# A minibinder against a DUF2383 domain protein

The target was a DUF2383 domain-containing protein from Bacillaceae, and the sequence used may represent one domain of it.

Target sequence: MENTVKELNEFLKGHYMAIHGYESLIQHIDNDEVKNAFQSIQQNHKEHASKVAERIQDIGGEPLDGVGVVGSIVETFNNFKDAKMTDEDLINKACEAEDRGIAMSEEVVRGDLDNESLQLIKSILTEDRLHVSELHKLKERH

The site was mostly helical. Target residues V69, V70, I73, V74 and F77 formed a nonpolar strip, with M17 and M104 nearby and the charged K6, K13, K81, K84, E96 and R100 around it. The binder was a helical protein of 82 residues.

Starting design: SPEVERLKKEIRSIIKDYIENFEPDPDLKNFLKNLDVDEVVRMAREEGEDPADTLKELKMYILFDIKRDLGEEKFEKLEALQ

A model of the two together, with the target as the first chain:
């Protein structure tokens, strides 16, 4: 159970980073269609974070409430760069960030999770993979 | 910790090879040149994080940004140097 809490918290941290990353993208995106898509994806990550935090509580753990040391460093660097990017660059950045988050989350799924936690993470990953598909379609249109 | 020291060396090697052997993006180069891996470990300990886990996360971020800059072919060459 302690390992399960640790793995779920790693997954949760990824969603906090996504929420913060999308906030920066939203503040710099010019195109309204892309901005609306980013906002929708950000809300989905917020919903996921809430569900994972609740699952951590249900199994007796304490959910993380932030992005950690690396997340803070990454956010500082990424915020600097976002002001210099075109809409196309920002869409590509969102794609790469989602790919990174999915890759990290797949490591969590390969861990020892109870069935309820595993099903929750699999459902979230399905939606996260749909985000990548949606972003690729935006990239083709913009 | 032997794992922490190994991870620090790996991260430093990746950064060094990227900067010296490839044409790095100027912003990423500047970020990586100013990245103090010892300070990252110190921050991890202060915040109650496992430094090995923190360094693994840092390594993953750095590799994704370098791959984005270099593209697949050059990134594979960088990985081969490790």
């Amino acid at each position: 159970m302690e390992n399960t809490v640790k793995e779920l918290n790693e997954f949760l941290k990824g969603h906090y980073m996504a929420i913060h990353g999308y906030e920066s993208l939203i503040q710099h995106i010019d195109n309204d269609e892309v901005k609306n898509a980013f906002q929708s994806i950000q809300q989905n990550h917020k919903e996921h974070a809430s569900k994972v935090a609740e699952r951590i509580q249900d199994i007796g753990g304490e959910p993380l409430d932030g992005v950690g040391v690396v997340g803070s460093i990454v956010e500082t660097f990424n915020n600097f760069k976002d002001a210099k990017m075109t809409d196309e660059d920002l869409i590509n950045k969102a794609c790469e960030a989602e790919d990174r988050g999915i890759a990290m989350s797949e490591e969590v799924v390969r861990g020892d999770l109870d069935n309820e936690s595993l099903q929750l993470i699999k459902s979230i990953l399905t939606e996260d993979r749909l985000h990548v598909s949606e972003l690729h379609k935006l990239k083709e249109r913009h | 910790s032997p794992e922490v020291e190994r991870l620090k060396k790996e991260i430093r090697s990746i950064i060094k090879d990227y900067i010296e052997n490839f044409e790095p993006d100027p912003d990423l180069k500047n970020f990586l040149k100013n990245l103090d891996v010892d300070e990252v470990v110190r921050m991890a300990r202060e915040e109650g994080e496992d430094p090995a886990d923190t360094l693994k996360e840092l390594k993953m971020y750095i590799l994704f940004d370098i791959k984005r800059d270099l593209g697949e072919e050059k990134f594979e060459k960088l990985e081969a140097l490790q």

Binding was never measured; all structures and effects described here came from a prediction model. Each design was made from the current lead, initially the starting design, and compared with it. Substitutions always refer to the binder.

## Helix 2 and the F77 surface

The first design, D27V+M60L, ranked about the same as the starting design and was not kept. Binder D27, in helix 2, had formed a salt bridge with target K84, whereas valine lay against target F77 and K81. In helix 4, L60 met target M104 as methionine had, and binder F64 gained contact with target A103. New nonpolar contact may have offset the lost charge pair.

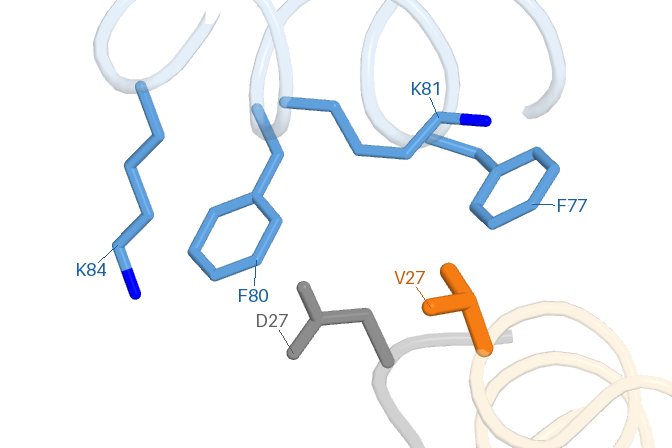
D27V beside target F77, F80, K81 and K84, with the old side chain gray, the new one orange and target residues blue. In every panel, a dashed line is a polar contact in that particular model; the text follows the consensus of the predictions, so the two can differ.

L28M was predicted to be tolerated, leaving the lead unchanged. Leucine had rested on the ring of target F77, which the more flexible methionine only grazed. Binder D27 now reached that ring, perhaps compensating.

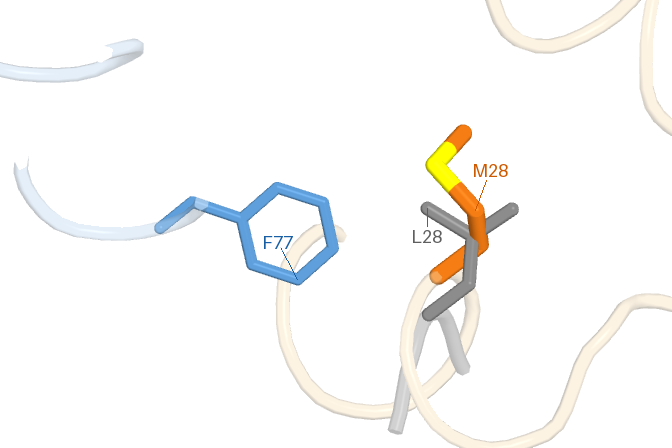
L28M with target F77.

For L28R+E49D, the predicted effect was negative, and the pair was dropped. Arginine gave up the contact with target F77 and brought a positive charge near target K81. In a binder loop, E49 had leaned on target V69 and hydrogen-bonded to its backbone; the shorter aspartate lost that bond and scarcely reached the valine. Either substitution could have been responsible.

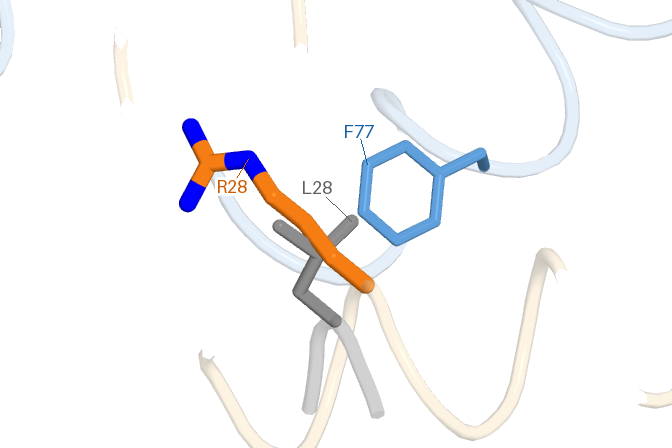
L28R and target F77.

## The flanks near I73 and E96

L35M+V40E ranked worse and was set aside. Binder L35, in a loop, had brushed target I73, while methionine found no steady partner. V40, in helix 3, had only skimmed target V69 and I73; glutamate lay against I73, placing a carboxylate beside a nonpolar group that could not replace its water. Binder R68 also came near the like-charged target K93. These possible costs could not be separated.

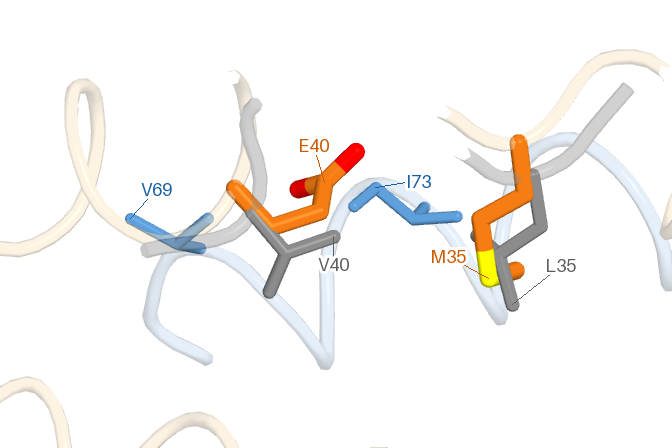
V40E and L35M near target V69 and I73.

With R68H, predicted affinity was essentially unchanged, so the lead stood. This helix 4 arginine had both touched target E96 and formed a salt bridge with it. Histidine retained only the touch, suggesting that the bridge contributed little overall.

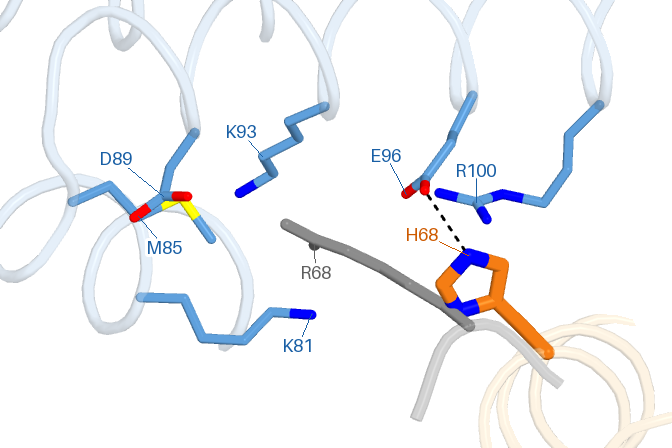
R68H among target K81, M85, D89, K93, E96 and R100.

## Around V69, V70 and V74

A44V+L58E was far less likely to bind, by the model, and was discarded. Binder A44, in helix 3, had lightly touched target V69, and L58, in helix 4, had covered target V70. The variant could not be placed on the target with confidence, so its contacts were unknown. Burying a charge at position 58 was a plausible cause, although the larger valine might also have crowded the fold.

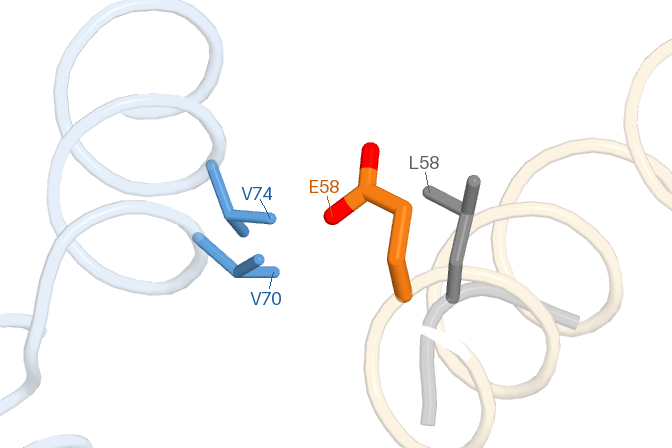
L58E with target V70 and V74.

E49L alone decreased predicted affinity and was not adopted. Leucine still met target V69, but the hydrogen bond to its backbone disappeared, as did the contact between binder T54 and V69. Together with the earlier aspartate variant, this suggested that position 49 benefited from both the reach and the hydrogen-bonding tip of glutamate.

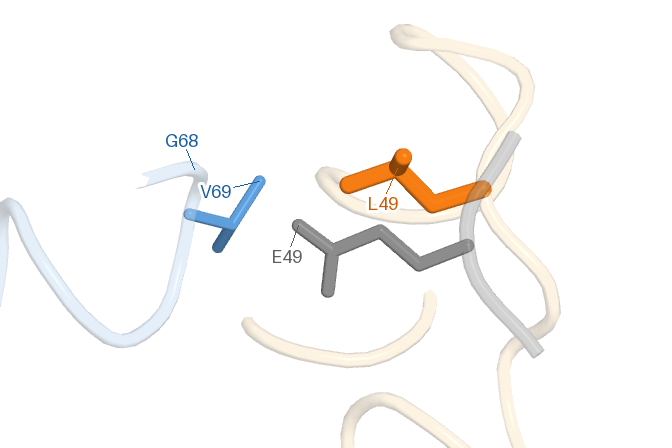
E49L beside target G68 and V69.

V40R+Y61S was predicted to be severely damaging, and the lead was retained. Binder V40 had sat at the margin of target V69 and I73, while the ring of Y61, in helix 4, had spanned target V74 and R100. No reliable binding arrangement emerged for the variant. Serine may have left a gap where the ring had been, or arginine may have suited the nonpolar margin poorly.

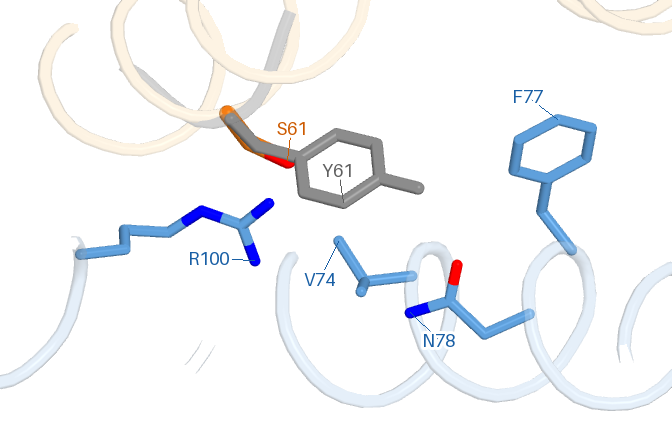
Y61S, with the variant laid onto the earlier design's pose, near target V74, F77, N78 and R100.

## The charged rim and the binder's far end

R68E ranked better and became the current lead. The salt bridge to target E96 gave way to a pairing of like charges, which by itself did not explain the gain. However, binder D65 acquired a salt bridge with target K81, and target R100 and K93 were also nearby. Glutamate may have suited this largely positive neighbourhood better than arginine.

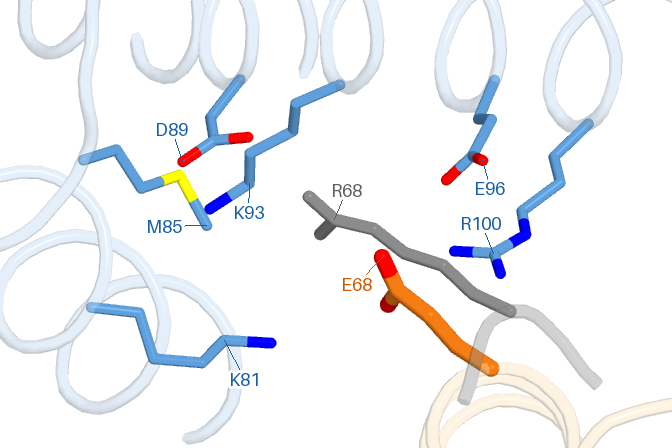
R68E among target K81, M85, D89, K93, E96 and R100.

The predicted effect of E79L was neutral, and it was not carried forward. Neither glutamate nor leucine at this helix 5 position made steady contact with the target, so the added nonpolar surface had no evident partner.

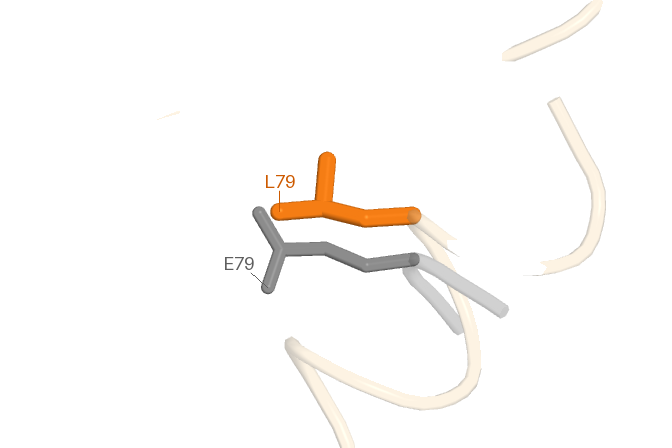
E79L, with no target residue close enough to be drawn.

## The binding face of helix 4

E57D+F64I ranked level with the current lead and did not replace it. Aspartate preserved the glutamate's salt bridge with target K13 and its contact with target V70, though it lay near the like-charged target E10. Isoleucine took the phenylalanine's place against target R100, suggesting that this contact did not require an aromatic ring.

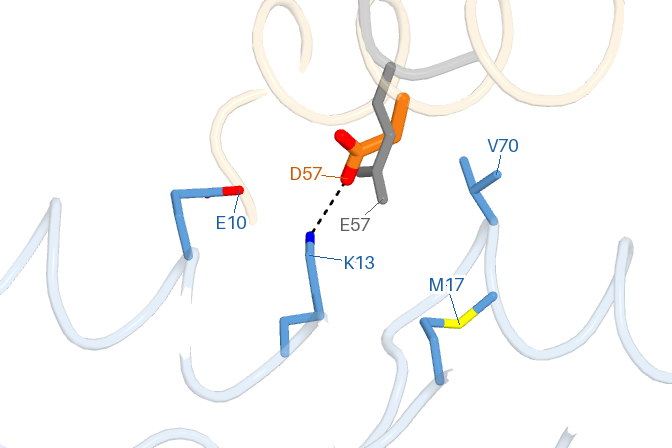
E57D with target E10, K13, M17 and V70.

E57D+F64L was also predicted to be tolerated, and the lead again stayed. D57 kept its contacts with target K13 and V70. L64 made no steady contact with target R100 or any other target residue, and binder D53 lost its salt bridge to target K6. Both of these interactions therefore appeared dispensable in this setting.

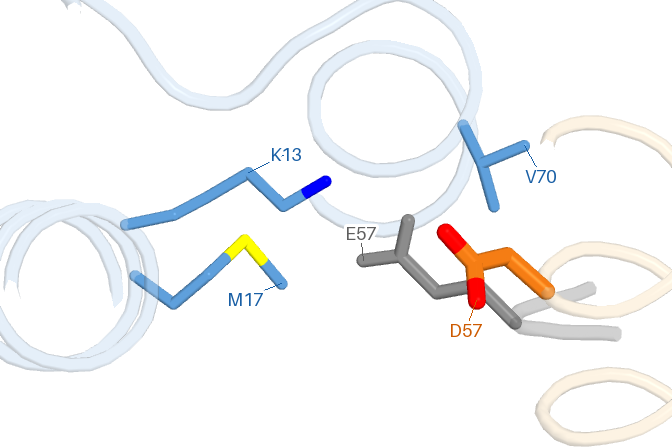
E57D with target K13, M17 and V70.

Y61H+D65F increased predicted affinity and became the current lead. In the preceding lead, Y61 had touched target M17, V70 and V74; the smaller histidine ring kept the valines. F65 exchanged the aspartate's salt bridge with target K81 for a seat against target V74, F77 and N78. Binder D25 and D27 now paired with K81 instead. Fuller coverage of the nonpolar strip, with the lysine still compensated, offered a reasonable explanation, but neither substitution was tried alone.

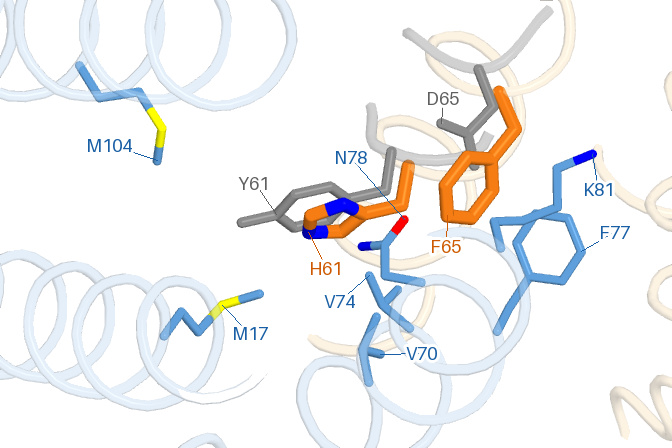
Y61H and D65F with target M17, V70, V74, F77, N78, K81 and M104.

The model found L58A+E68R less likely to bind, and neither substitution was kept. Alanine still touched target V70, with less surface than leucine, and binder T54 gained contact with target V69. In the current lead, E68 had formed a salt bridge with target R100 despite lying near target E96; arginine traded this for contact and a bridge with E96. The result agreed with the earlier preference for glutamate, although the smaller side chain at position 58 may have contributed.

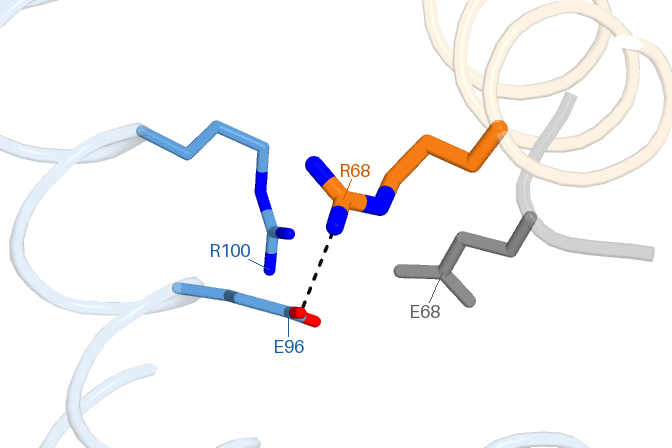
E68R with target E96 and R100.

## The periphery of the interface

V37L made no appreciable difference to predicted affinity and was left behind. Neither side chain at this helix 3 position engaged the target steadily. Binder T54 gained contact with target V69, without evident benefit.

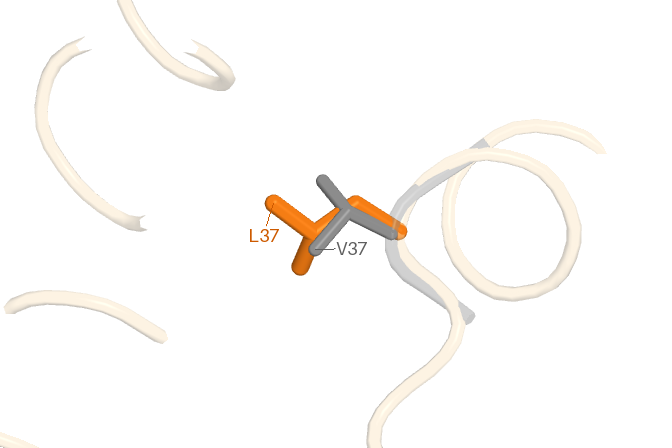
V37L, with no target residue near enough to be drawn.

I19F+F64I was predicted to be advantageous and became the current lead. Position 19, in helix 1, had no steady target contact before or after, and I64 lay against target R100 as phenylalanine had. The contacts did not explain the gain. F64I had been neutral alongside E57D, so an effect of F19 within the binder's own fold was possible but unproven.

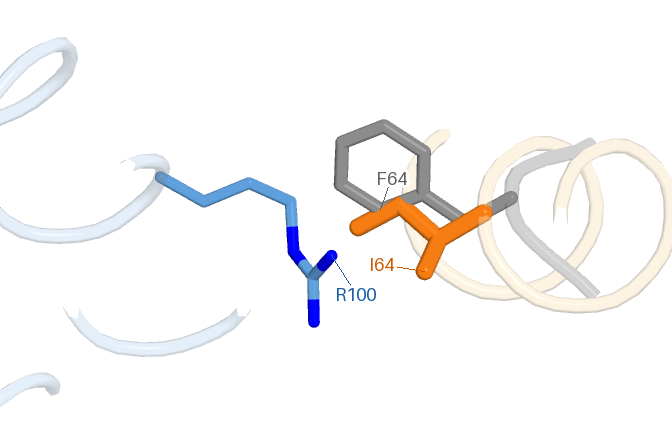
F64I with target R100.

D25E+L35Y had a negative predicted effect and was not retained. Lengthening the loop residue D25 removed its salt bridge with target K81, and binder D27 lost its bridge to the same lysine. Tyrosine met target I73 more fully than leucine had, and binder T54 touched target V69. The lost charge pairs may have outweighed these gains, though the bulk of tyrosine could itself have disturbed the loop.

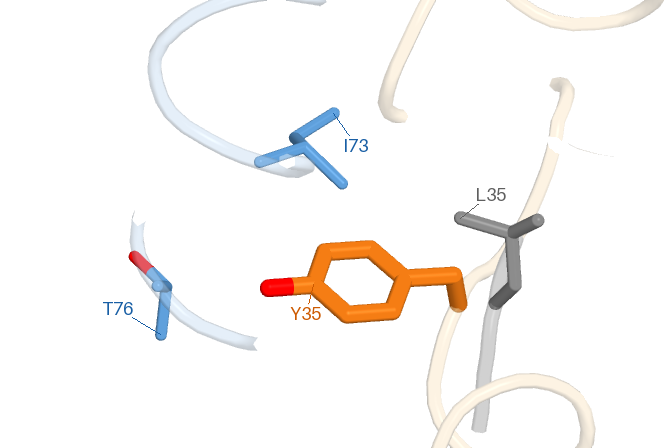
L35Y with target I73 and T76.

## The complex as a whole

The best design carried I19F+Y61H+F64I+D65F+R68E. It ranked far better than the starting design, and its interface was predicted with confidence.

Final design: SPEVERLKKEIRSIIKDYFENFEPDPDLKNFLKNLDVDEVVRMAREEGEDPADTLKELKMHILIFIKEDLGEEKFEKLEALQ

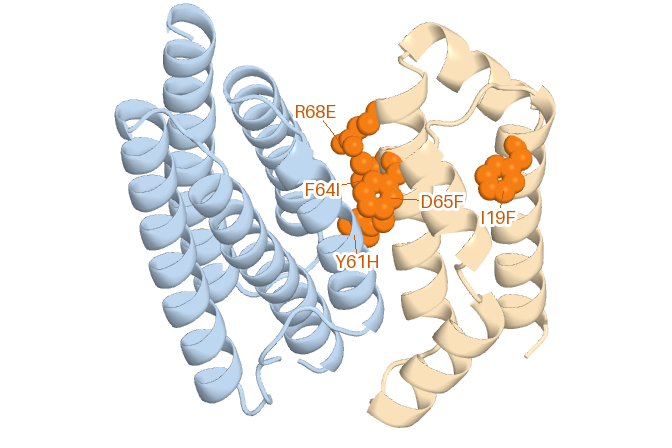
The whole final complex, with the target pale blue, the binder pale orange and side chains that differ from the start shown as orange spheres.

## What this target wants from a binder

The predictions favored broad coverage of the nonpolar strip. Binder L28 and F31 covered target F77, with F31 also reaching I73. L58 covered target V70, and the rings of H61 and F65 extended the contact over V70, V74, F77 and N78. Binder M43, E47 and E49 surrounded target V69, and glutamate was preferred at position 49, where it bonded to the target backbone.

At the rim, the predictions favored acidic side chains: binder D25 and D27 toward target K81, and E68 toward target R100, even with E96 nearby. An acid at position 57 paired with target K13, and either length was tolerated. Positions 60 and 64 accepted other nonpolar side chains, while substitutions at 37 and 79 mattered little.

By the model, the changes to avoid were charges at binder positions 28, 40 and 58, small side chains at 58 and 61, and disturbance of the loop residues 25, 35 and 49. Except for position 49, these cautions rested on paired substitutions, so each position's share remained uncertain.